Designing a minibinder against 6-carboxy-5,6,7,8-tetrahydropterin synthase

The target is 6-carboxy-5,6,7,8-tetrahydropterin synthase from the Terrabacteria group, and the binder is a helical miniprotein of 65 residues.

Target sequence: MFAIGVVAQFEAAHRLRGDFGPASRLHGHTYRVEVEVAGPQLNDDGTLFDLGLLKAWVDEAVGELNYQNLDVLPAFAQRNSTAEEVARFLRETLAPRLHGKGLRMLTVRVWESPQAYAACQWELL

Starting binder: NDELDELEIEDQDVRTLIVLYKAAEDPETKRKLFDVVTKRLEQMQRDGDPDADEDIRKFKEIVAQ

Predicted structure:
């Protein structure tokens, strides 16, 4: 399997519902996002997929979150805005564009800090 | 209460503070964040920080909303 990936960053504020101590108060992060796609075959030009197009789609998806209070967005109305749920949101936003491209796997990794990440992995059709 | 923890504010990146300003609903909290962000952007500008101009532009956009 071959893989390519792109990196993006956004700023957002949120609070977690429930008994999460300090995280239940409004706070913010610089989020780092890594998006990787993987598949078994290269195109005739030796690429797995267009990196520029992947970057553009990732930047667009991340742009929906940038400088937002995540808790007022419809995607988080019924969900805590955890790093896992942010990864899922981005995966849900990206996967429809990536189906049917000969790709097999989409992985979204989200860091709220430099030391730890959450990920959402999804099989592409 | 009506406060963001002042230690958390001082440890945050300016862009994080800008988004906190946008998201805060309490007028006193917004005023505190406005003052902190303004002070930091001015310092970044004096220090020649390459991100200062873009961060100032973004903050002005948000304040105007």
């Amino acid at each position: 399997m071959f893989a390519i990936g792109v990196v993006a960053q956004f700023e957002a504020a949120h609070r977690l519902r429930g008994d999460f101590g300090p995280a239940s108060r409004l706070h913010g992060h610089t989020y780092r996002v890594e998006v990787e796609v993987a598949g078994p075959q290269l195109n005739d030009d030796g690429t797995l997929f267009d990196l520029g197009l992947l970057k553009a789609w990732v930047d667009e998806a991340v742009g929906e979150l940038n400088y937002q209070n995540l808790d007022v967005l419809p995607a988080f109305a019924q969900r805590n805005s955890t790093a896992e749920e942010v990864a899922r949101f981005l995966r849900e936003t990206l996967a429809p564009r990536l189906h049917g491209k000969g790709l097999r796997m989409l992985t979204v990794r989200v860091w709220e800090s430099p030391q730890a990440y959450a990920a959402c992995q999804w099989e592409l059709l | 209460n009506d406060e963001l923890d002042e230690l958390e504010i001082e440890d945050q990146d300016v862009r994080t503070l800008i988004v906190l300003y946008k998201a805060a609903e309490d007028p006193e909290t917004k005023r505190k964040l406005f003052d902190v962000v303004t002070k930091r952007l001015e310092q970044m500008q004096r220090d020649g920080d390459p991100d200062a101009d873009e961060d100032i532009r973004k903050f002005k956009e948000i304040v105007a909303q």

The site combines the target's strand residues Gln9, Glu11 to Ala13 and His27 to Thr30 with loops carrying Arg15, Arg25, Leu26 and Tyr67 to Asn69. The binder lays helix 2 across this surface, while helix 4 reaches target Tyr67. All structures and changes in binding described here come from computation, with nothing measured at the bench. Each design is compared with the working design, the best so far, which at first is the starting binder.

1. E8V in helix 1 and R57A in helix 4 together leave predicted binding about the same. Binder Glu8 only grazes target Arg25, and Val8 has no lasting contact, nor does either side chain at position 57. Neither charge seems to contribute much in this pose, and the substitutions are not kept.

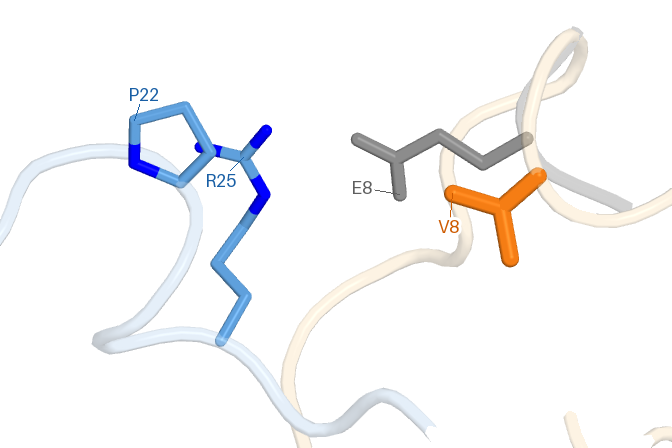
E8V near target Pro22 and Arg25, with the old side chain in gray, the new one in orange and target residues in blue. These views use one predicted model apiece and draw its polar contacts as dashes; the text follows the consensus of the predictions, so the two can differ.

2. With D5E in the N-terminal loop and L20G in helix 2, the design is predicted to bind far worse. Binder Leu20 rests against target Leu26 and His27, whereas Asp5 merely brushes target Arg25, and the variant cannot be placed reliably. Glycine removes a hydrophobic side chain and tends to destabilize helices, making L20G the likelier cause, though this pair does not separate the two.

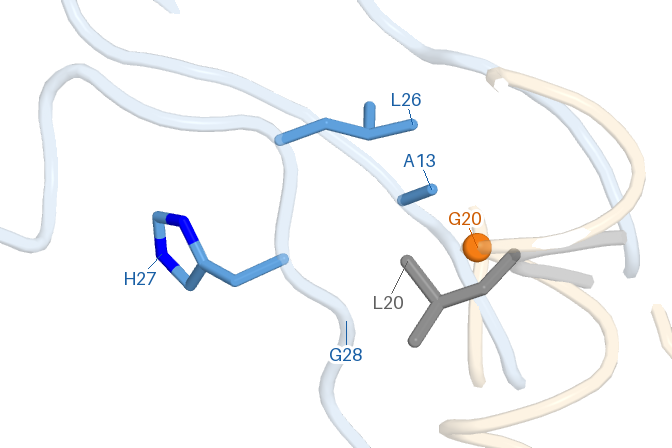
L20G, superposed on the working design's pose, with target Ala13, Leu26, His27 and Gly28.

3. L20Y is paired with K58T in helix 4, and the modelled interface deteriorates. The pose becomes uncertain, so only the old contacts guide us. Tyrosine may be too large for leucine's place beside target Leu26 and His27, and threonine may be too short to reach target Tyr67 as binder Lys58 does. Either or both could be responsible.

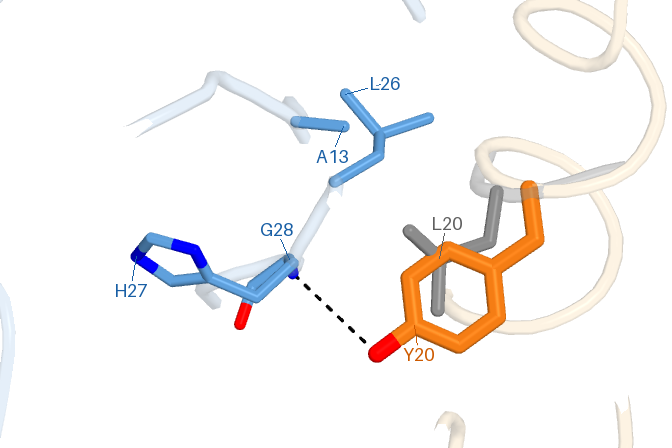
L20Y beside target Ala13, Leu26, His27 and Gly28.

4. K58F alone gives a design predicted to bind far worse. Binder Lys58 lies against target Tyr67, but with phenylalanine no dependable pose emerges. A flexible chain with a charged tip may suit this spot better than a rigid ring, so an aromatic residue on the target need not call for an aromatic partner.

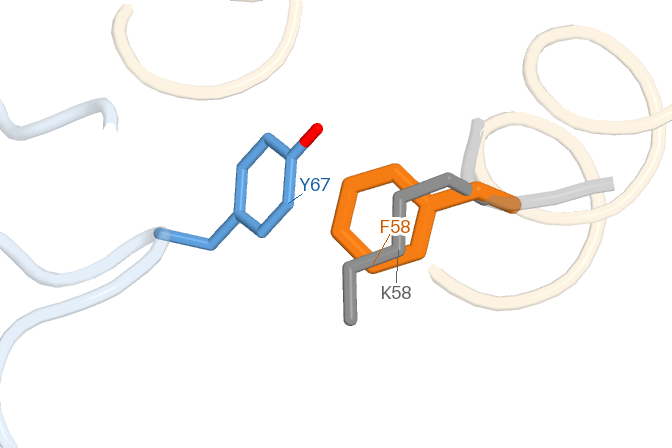
K58F next to target Tyr67.

5. The modelled interface deteriorates when A23Y in helix 2 is combined with K58Y. Binder Ala23 sits against target Leu26 and Asn69, where a tyrosine may lack room, and position 58 again exchanges lysine for a ring. The variant has no well-defined placement, and the loss cannot be assigned to one substitution.

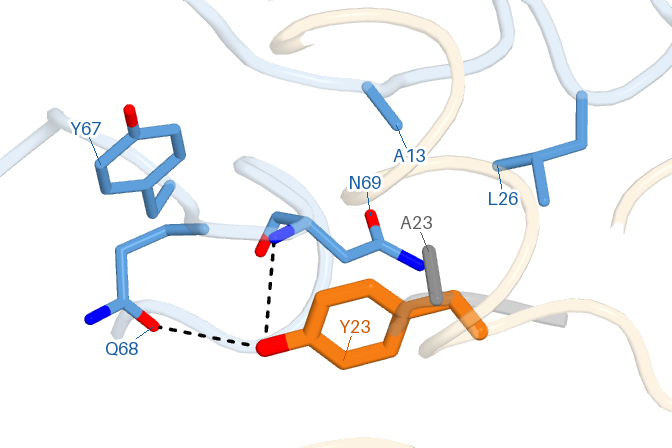
A23Y among target Ala13, Leu26, Tyr67, Gln68 and Asn69.

6. L20D by itself is predicted to bind far worse. The leucine that covers target Leu26 and His27 gives way to a short carboxylate, which is costly to bury, and no convincing pose remains. Taken with the designs carrying glycine and tyrosine here, this suggests that binder position 20 needs a hydrophobic side chain of about leucine's size.

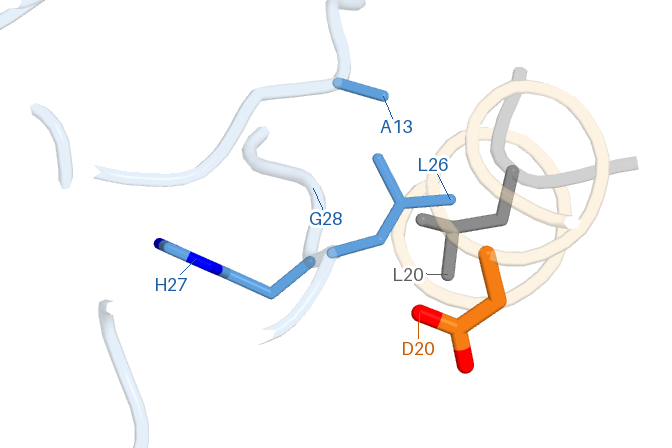
L20D, overlaid on the working design's pose, with target Ala13, Leu26, His27 and Gly28.

7. L4V, in the N-terminal loop, makes no appreciable difference to predicted binding. Binder Leu4 has no persistent contact, while Val4 just reaches target Leu26, and binder Asn1 gains a backbone hydrogen bond to target Arg15. These peripheral contacts apparently add too little, and the starting binder remains the working design.

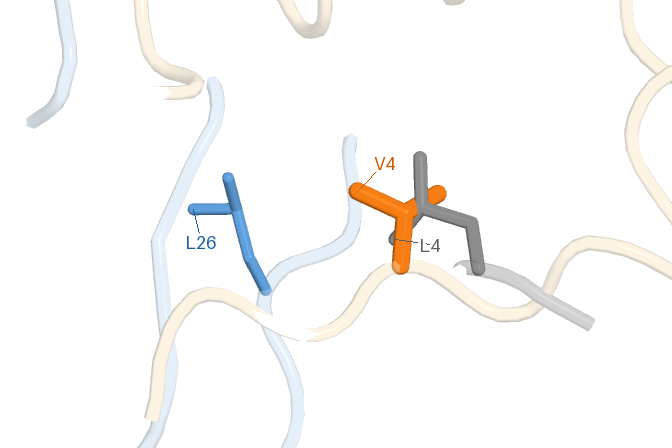
L4V near target Leu26.

8. With R15W in helix 2, the modelled interface deteriorates sharply. The binder's Arg15 lies against target Glu11 and Tyr67 and forms a salt bridge with the glutamate. Tryptophan has no charge to offer and is much broader, either of which could explain why the variant finds no reliable pose.

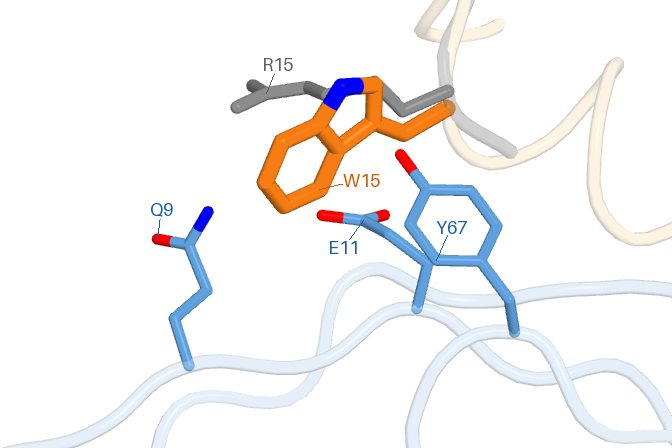
Binder R15W, superposed on the working design's pose, with target Gln9, Glu11 and Tyr67.

9. R15M at the same binder position is predicted to bind worse. Methionine keeps a long, flexible chain but cannot pair with the charge of target Glu11, and the placement is again uncertain. Since both neutral replacements lose ground, the bulkier one more so, charge and shape probably both matter.

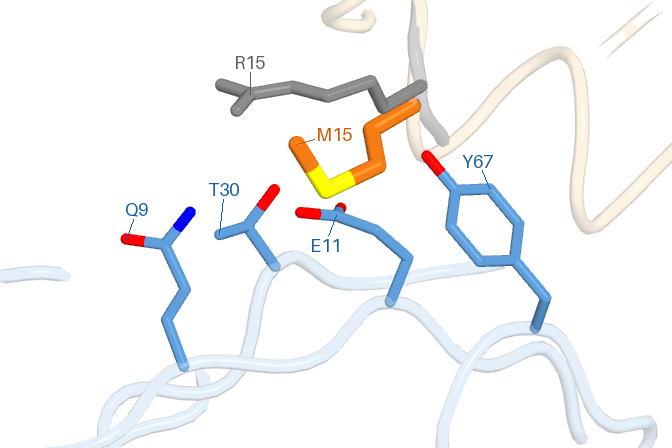
Binder R15M, overlaid on the working design's pose, with target Gln9, Glu11, Thr30 and Tyr67.

10. T16K and V19L, both in helix 2, make predicted binding far worse. Binder Thr16 sits over target Gly28, and binder Val19 nestles among target Glu11, Ala12, Ala13, Tyr67 and Gln68. Longer side chains may hold the helix away from the strands, but without a trustworthy pose or separate substitutions neither can be singled out.

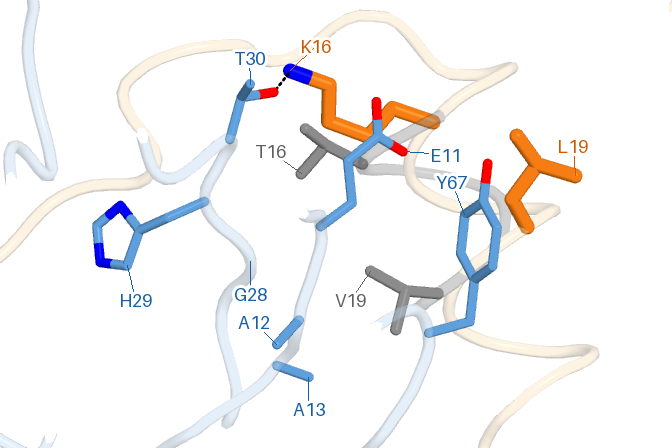
V19L and T16K with target Glu11 to Ala13, Gly28 to Thr30 and Tyr67.

11. D2P in the N-terminal loop comes with T16V, and the modelled interface improves greatly. Binder Val16 keeps threonine's contact with target Gly28 and adds His29, while position 2 has no steady contact before or after. Binder Glu6 also gains packing and a salt bridge with target Arg25. Replacing a hydroxyl with a methyl plausibly suits the close fit against the strand, but proline may help by restraining the loop, so the credit belongs to the pair. Both enter the working design.

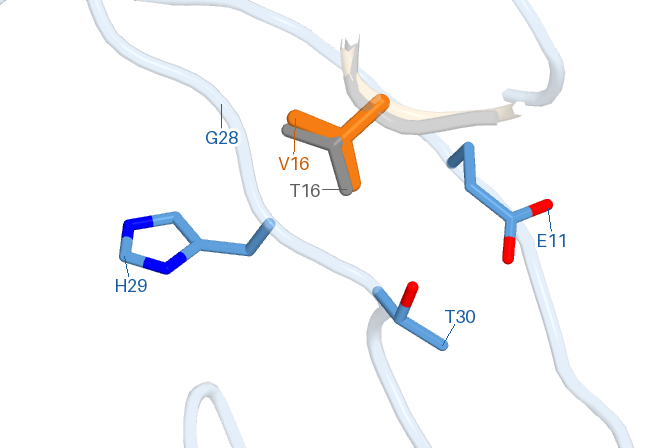
T16V with target Glu11, Gly28, His29 and Thr30.

12. L4V, now made alongside Pro2 and Val16, is predicted to bind better. Binder Val4 settles against target Leu26, where Leu4 had no stable contact. Binder Glu3 gains a backbone-to-backbone hydrogen bond with that leucine and binder Glu8 meets target His27, while binder Glu6 loses its packing and salt bridge with target Arg25. The same substitution is neutral in design 7, so its value depends on the background, perhaps through the loop's conformation. Val4 is carried forward.

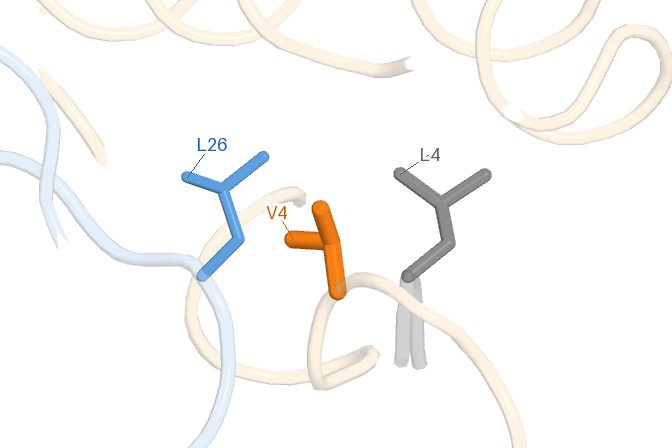
L4V beside target Leu26.

13. After I62F in helix 4, the modelled interface is essentially unchanged. Isoleucine and phenylalanine both lean on target Tyr67, so this binder position seems to accommodate a ring without profiting from it. The working design keeps Ile62.

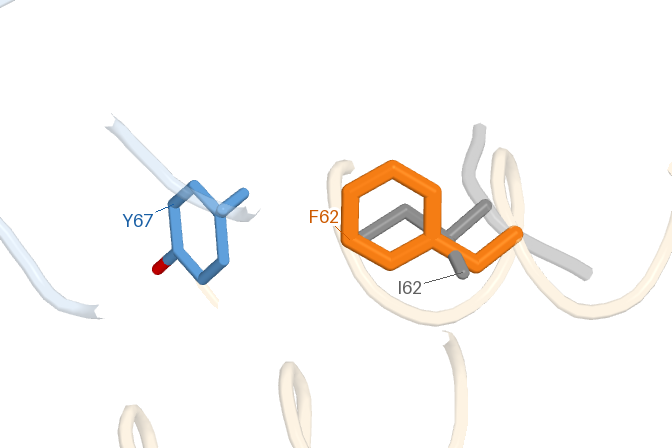
I62F next to target Tyr67.

14. The N1E design is predicted to bind about as well as the working design. Binder Asn1 scarcely touches target Arg25, whereas Glu1 forms a salt bridge with it. An ion pair at a chain end, probably mobile and well solvated, may be worth little, and the substitution is not retained.

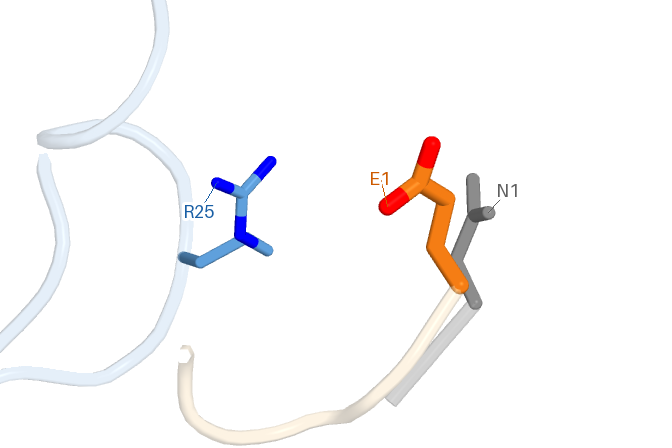
N1E near target Arg25.

15. V19I adds a single methylene to helix 2, and the modelled interface deteriorates severely. Like valine, binder Ile19 touches target Ala12, Ala13 and Tyr67, but it trades Gln68 for Glu11. Binder Glu8 and Gln12 gain hydrogen bonds to the backbone of target Gly28, binder Val16 reaches target Glu11, and binder Glu3 no longer packs against target Leu26. These contacts do not readily explain so large a loss, though the rearrangement may mean that a larger side chain displaces the helix. Val19 stays.

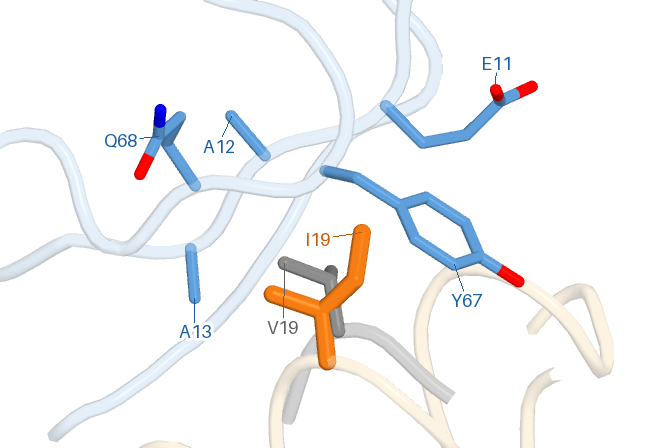
V19I among target Glu11, Ala12, Ala13, Tyr67 and Gln68.

16. With E3Y in the N-terminal loop, the design is predicted to bind worse. Binder Glu3 makes a salt bridge with target Arg15, and both packs against target Leu26 and hydrogen-bonds to its backbone. Tyr3 keeps only the packing, while binder Val4 and Glu8 lose their hold on target Leu26 and His27, respectively. The glutamate probably helps position this whole stretch, and it is retained.

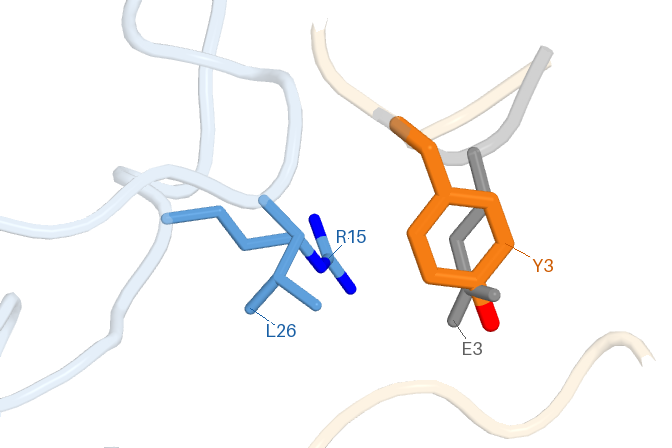
E3Y with target Arg15 and Leu26.

The best overall is design 12, which carries D2P, L4V and T16V. It is predicted to bind far better than the starting binder, and its interface is modelled with confidence.

Final binder: NPEVDELEIEDQDVRVLIVLYKAAEDPETKRKLFDVVTKRLEQMQRDGDPDADEDIRKFKEIVAQ

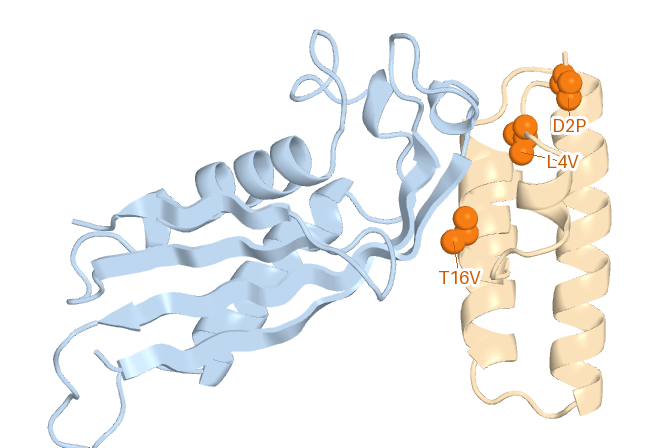
The final complex, with the target in pale blue, the binder in pale orange and the side chains changed by D2P, L4V and T16V as orange spheres.

The predictions favor a binder whose helix 2 fits closely against the target's strands. That means valine at position 19 against target Ala12, Ala13, Tyr67 and Gln68, leucine at 20 against target Leu26 and His27, and arginine at 15 beside target Glu11 and Tyr67. Valine at 16, over target Gly28 and His29, is favored together with proline at 2. A small residue at 23 seems prudent, though it is never varied alone. On helix 4, target Tyr67 is best met by lysine at 58 among the residues tried, while 62 accepts isoleucine or phenylalanine. In the binder's loop, the models prefer glutamate at 3 for target Arg15 and, once Pro2 and Val16 are present, valine at 4 for target Leu26.

The same predictions argue against enlarging binder position 19 even slightly, putting a carboxylate at 20, replacing the arginine at 15 with a hydrophobic residue, or placing a ring at 58. An extra salt bridge at the binder's N-terminus brings no expected gain in binding.